Q: The target is a bacterial DUF1285 domain-containing protein, with this sequence: MKSIADFSVLRIKDEAYDIVIKHDGAWWHEGVPIKRSALVRLFNTVLRYDGEKDEYWLVTPAEAGRIKVEDVPYVITDFYNENGTLYLVTNLGKEIAVSDQNPIEVCEDKVTQMMLPYVDTGGGLKARLGRAVYYKLIDTAQEKEAGRWYITSAGQDFLIGTINDDT

The starting minibinder is: NDENEEAARALIERLLRLLRELRDNPEDAPERLARQLESLTQQLVEAFEKGDDEQVERIRQAFFEFFRAALELARQ

A: The structures and binding effects that follow are computed predictions, not measurements.

Q: The first variant combines L71G, L73W and R75Y in the binder's third helix. Leu71 touches target His29 and Phe43, Leu73 touches target Arg36 and Leu39, and Arg75 meets target His29 and forms a salt bridge with Glu30. What happens?

A: It is predicted to bind much more weakly than the starting design, which remains the baseline. No reliable pose emerges. Glycine removes a hydrophobic side chain, tryptophan adds bulk and tyrosine gives up the charge, so any of them could be responsible.

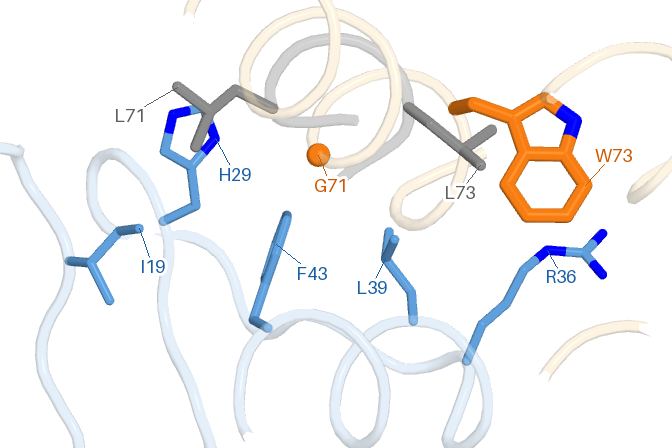
L71G and L73W near target His29, Arg36, Leu39 and Phe43, with old side chains gray, new ones orange and target residues blue. Throughout, dashed lines are the polar contacts of just the one model drawn; the text goes by what most predictions agree on, which may be fewer bonds.

Q: Binder Arg60, also in the third helix, hydrogen-bonds to the backbone of target Pro61. How does R60M fare?

A: It comes out behind in the prediction, with an uncertain pose. Methionine is long and flexible too, but its side chain cannot donate that hydrogen bond, which may explain the loss.

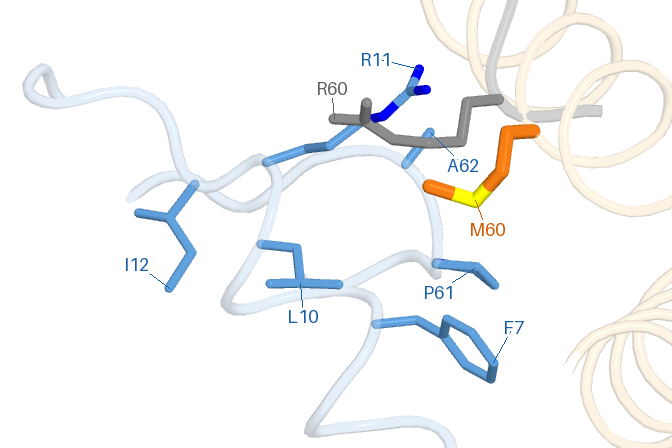
R60M near target Leu10, Pro61 and Ala62.

Q: What about R23Y, R60Y and F63Y together? Binder Arg23, in the first helix, makes a backbone hydrogen bond with target Arg36, while binder Arg60 and Phe63 both meet target Pro61.

A: The combination is predicted to be deleterious. Tyr23 touches target Arg36 without the hydrogen bond. Tyr60 and Tyr63 rest against target Pro61, and Tyr60 bonds to the target's Val9 backbone instead. Binder Leu73 also loses target Leu39. The new contacts apparently do not repay the losses.

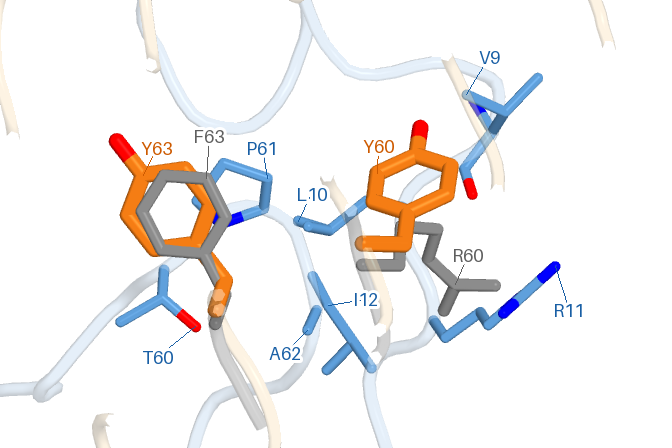
R60Y and F63Y near target Val9, Leu10 and Pro61.

Q: And R60F alone, replacing the arginine that bonds to target Pro61?

A: This variant is predicted to bind far more weakly and cannot be placed reliably. A rigid ring with no hydrogen-bond donor probably makes a poor partner for the backbone of that target loop.

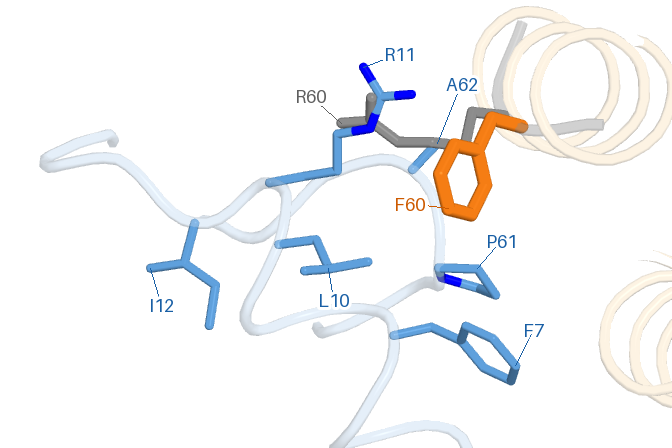
R60F near target Leu10, Pro61 and Ala62.

Q: Next come L22I, R23Q and F64N. Binder Leu22 lies against target Ala38, Leu39 and Leu42, binder Arg23 bonds with target Arg36, and binder Phe64 touches target Glu63.

A: Together they come out behind in the prediction, and the pose is unresolved. Isoleucine's branching near the backbone might fit the target helix less well, but the three effects cannot be separated.

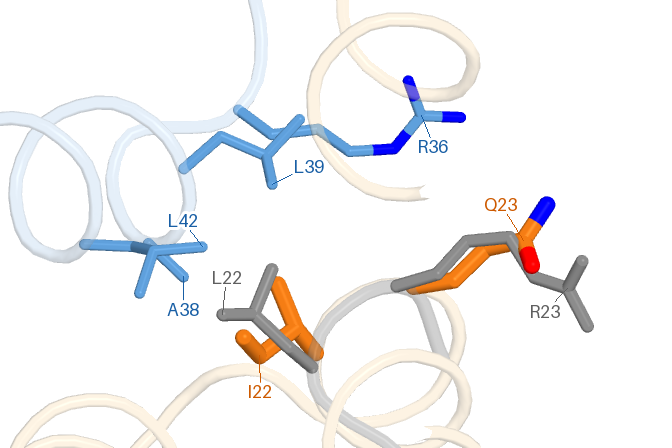
L22I and R23Q near target Arg36, Ala38, Leu39 and Leu42.

Q: Binder Arg68, in the third helix, forms a salt bridge with target Glu63. What does R68F do?

A: It is predicted to weaken binding, and no dependable pose is found. The likely cost is leaving the target's acidic side chain without its positive partner.

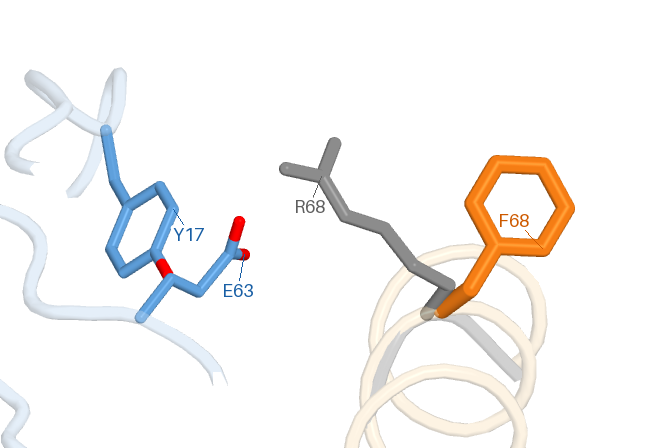
R68F near target Tyr17 and Glu63.

Q: What about L73S, where the binder's leucine touches target Arg36 and Leu39?

A: It is predicted to be deleterious, with the binder's placement in doubt. Serine is probably too small and polar to cover target Leu39.

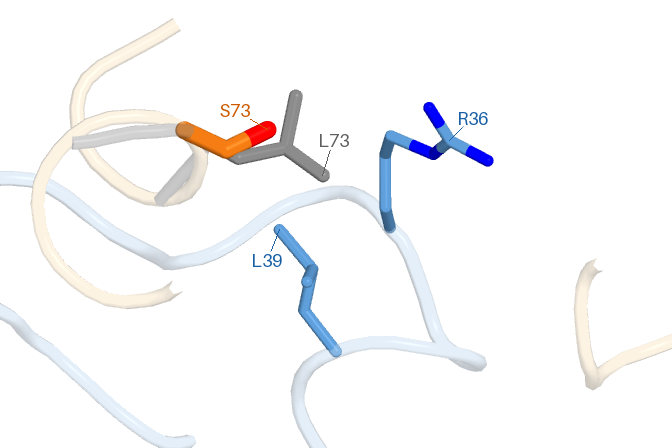
L73S near target Arg36 and Leu39.

Q: Another variant combines V45P, F67Y and L71G. Binder Val45, in the second helix, has no lasting target contact. Binder Phe67 touches target Tyr17, Phe43, Leu58 and Thr60, and binder Leu71 touches target His29 and Phe43.

A: It falls far behind in the prediction and has no trustworthy pose. Proline and glycine both tend to destabilize helices, and tyrosine brings a hydroxyl into a largely hydrophobic patch. Each is a plausible cause.

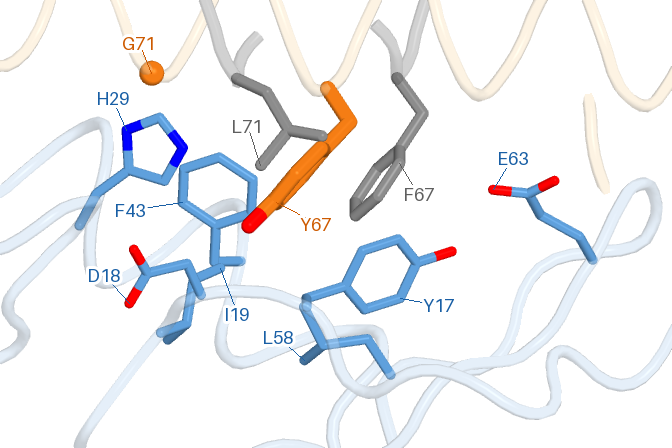
F67Y and L71G near target Tyr17, His29, Phe43 and Leu58.

Q: What does V45I do at that same position, where valine has no regular target partner?

A: It is predicted to be neutral and is not kept. Ile45 reaches target Lys2 and Phe7, and binder Arg60 gains target Leu10, but the added contacts bring no evident benefit.

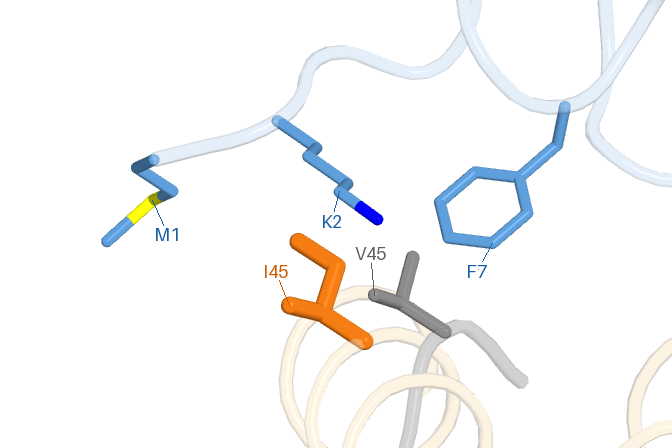
V45I near target Met1, Lys2 and Phe7.

Q: And L73I, swapping the leucine beside target Arg36 and Leu39 for its isomer?

A: It is predicted to bind more weakly. Ile73 keeps target Leu39 but not Arg36. Elsewhere, binder Leu37 gains target Leu42 and binder Phe48 loses target Val9. Since serine also falls short, position 73 seems to need leucine's shape as well as its hydrophobicity.

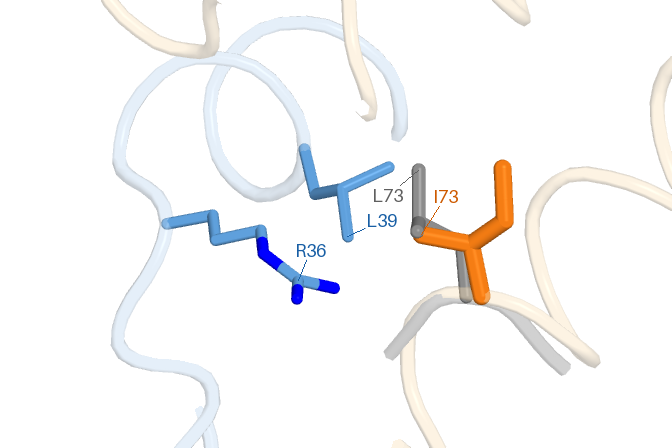
L73I near target Arg36 and Leu39.

Q: How do F63Y, R68K and A74W fare? Binder Phe63 touches target Pro61, binder Arg68 pairs with target Glu63, and binder Ala74 sits against target His29, Ile34 and Phe43.

A: They are predicted to be strongly deleterious, and no convincing pose results. Tryptophan may overfill the space that alanine occupies, though the other mutations could contribute.

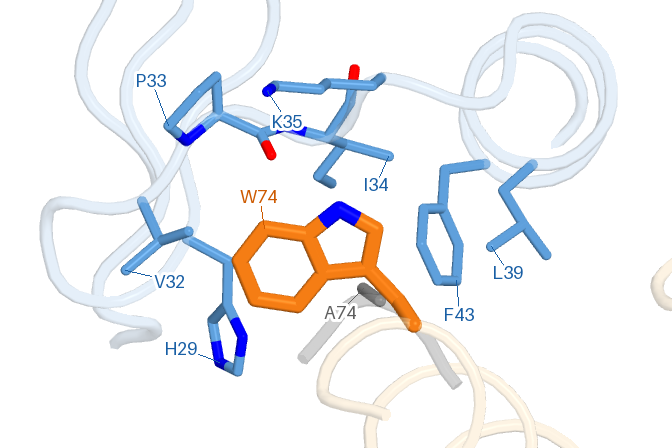
A74W near target His29, Ile34 and Phe43.

Q: Now consider P26I, F64L and R75Q. Binder Pro26, in a loop, only grazes target Ala38 and Arg41. Binder Phe64 touches target Glu63, and binder Arg75 meets target His29 and pairs with Glu30.

A: This variant is predicted to bind more tightly and becomes the baseline. Ile26 has no consistent target contact, while Leu64 touches both Ala62 and Glu63 on the target. Gln75 stays against target His29 and hydrogen-bonds to Glu30, suggesting that a charge is not essential there. Which mutation brings the gain is unresolved.

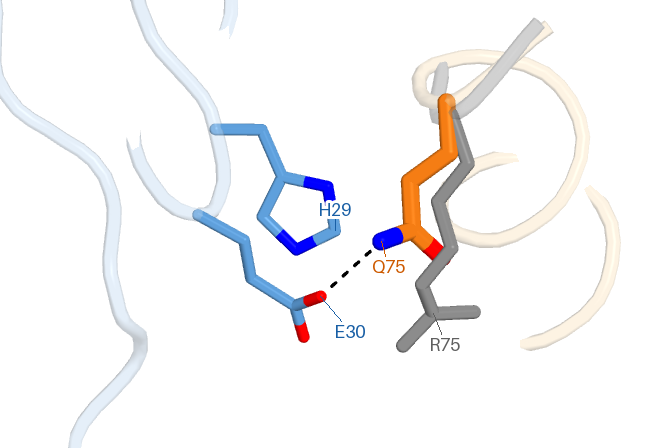
R75Q near target His29 and Glu30.

Q: On that baseline, what about L33Q, R68K and L73N? Binder Leu33, in the second helix, touches target Leu42, binder Arg68 pairs with target Glu63, and binder Leu73 touches target Leu39.

A: The prediction puts it far behind, with no reliable pose. Lysine preserves the charge, but two leucines facing the target's hydrophobic helix become polar, a plausible though unisolated cause.

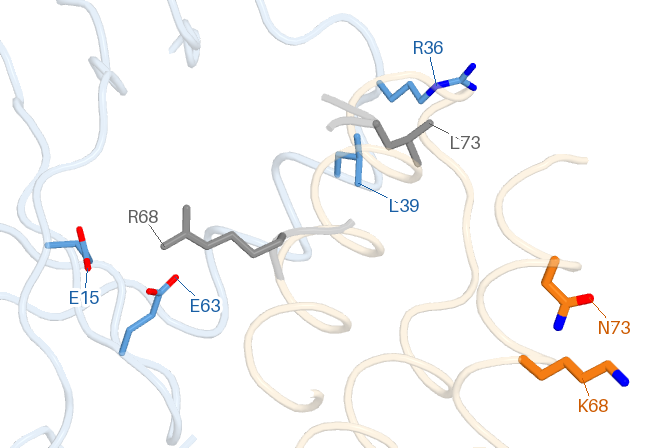
R68K and L73N near target Leu39 and Glu63, with the variant laid onto the earlier design's pose.

Q: In the baseline, binder Ala74 touches target Ile34 and Phe43. What does A74S do?

A: It is predicted to be beneficial and is carried forward. Ser74 keeps both contacts and hydrogen-bonds to target His29, while binder Leu71 gains a backbone hydrogen bond with the same histidine. Serine seems small enough to fit while supplying a polar partner.

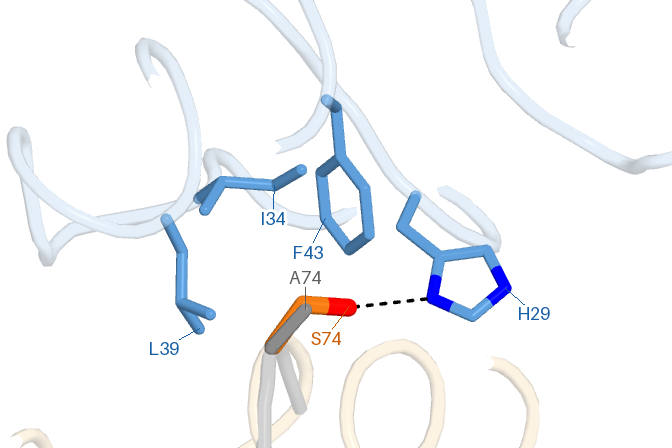
A74S near target His29, Ile34 and Phe43.

Q: Binder Ala34, in the second helix, makes no persistent target contact. How does A34I fare?

A: It is predicted to bind much more weakly, and its pose is uncertain. Interface contacts do not explain this. The larger, branched side chain might disturb the binder's own fold.

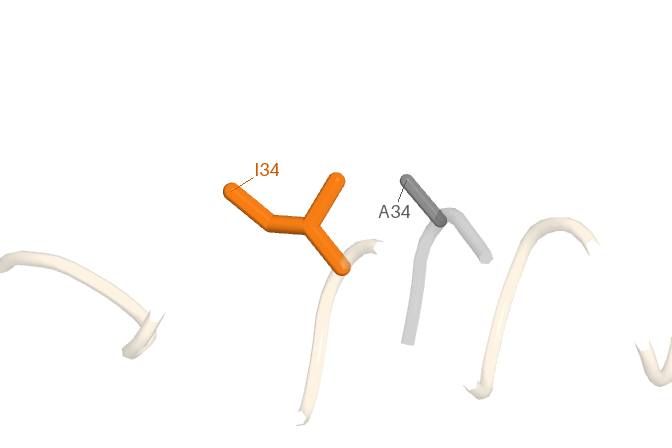
A34I, with the variant laid onto the earlier design's pose and no target residue close enough to draw.

Q: Binder Phe48, in the same helix, rests on target Val9 and Leu10. What about F48Y?

A: It comes out behind in the prediction. Tyr48 holds no stable target contact, binder Leu44 loses target Leu10, and binder Arg68 comes close to the like-charged target Arg11. The hydroxyl probably suits this nonpolar patch poorly.

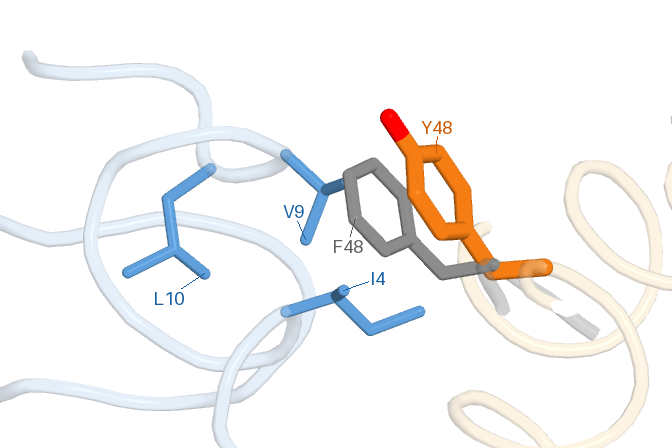
F48Y near target Ile4, Val9 and Leu10.

Q: And R60I? In the baseline, binder Arg60 both lies against target Pro61 and bonds to its backbone.

A: It is predicted to be strongly deleterious. Ile60 touches target Ala62 instead, and the hydrogen bond is gone. Binder Leu44 loses target Leu10, and binder Phe48 shifts from target Val9 to Phe7. Every replacement tried here fares worse, suggesting that arginine's reach and bond to target Pro61 anchor this region.

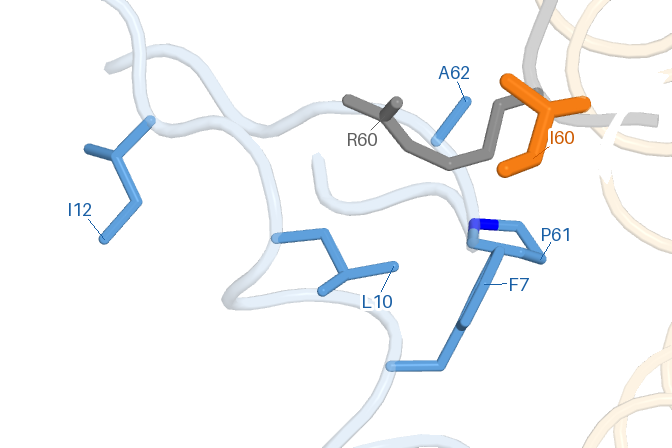
R60I near target Leu10, Pro61 and Ala62.

Q: Which design is best overall?

A: The one carrying P26I, F64L, A74S and R75Q. It is predicted to bind far more tightly than the start, with a confidently modelled interface. Its sequence is: NDENEEAARALIERLLRLLRELRDNIEDAPERLARQLESLTQQLVEAFEKGDDEQVERIRQAFLEFFRAALELSQQ

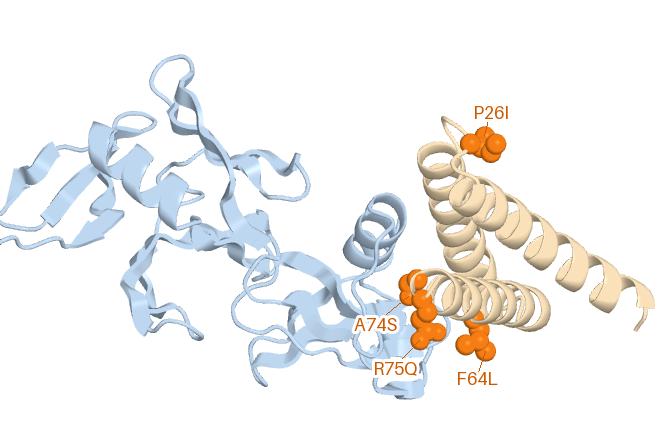
The final complex, with the target pale blue, the binder pale orange and side chains that differ from the start as orange spheres.

Q: What does this target want from a binder?

A: The predictions favor a hydrophobic face with well-placed polar partners. Binder Leu22, Phe66 and Leu73 cover the target helix bearing Leu39 and Leu42. Binder Phe67, Ala70 and Leu71 meet target Phe43, and binder Leu44 and Phe48 cover target Leu10. Of these, only positions 48 and 73 are varied alone, and they prefer phenylalanine and leucine.

Among the polar contacts, the predictions favor arginine at binder position 60 for the target's Pro61 backbone, arginine at 68 for target Glu63, and a small serine at 74 for target His29. Binder Leu64 and Gln75 suit the target's Ala62 and Glu30 surroundings, though their support comes only from a combined variant.

The predictions argue against hydrophobic replacements for binder Arg60 or Arg68, polar groups at 48 or 73, and isoleucine at 34 or 73. Less certainly, because they appear only in combinations, they also disfavor a bulky residue at 74 and proline or glycine within the binder's helices.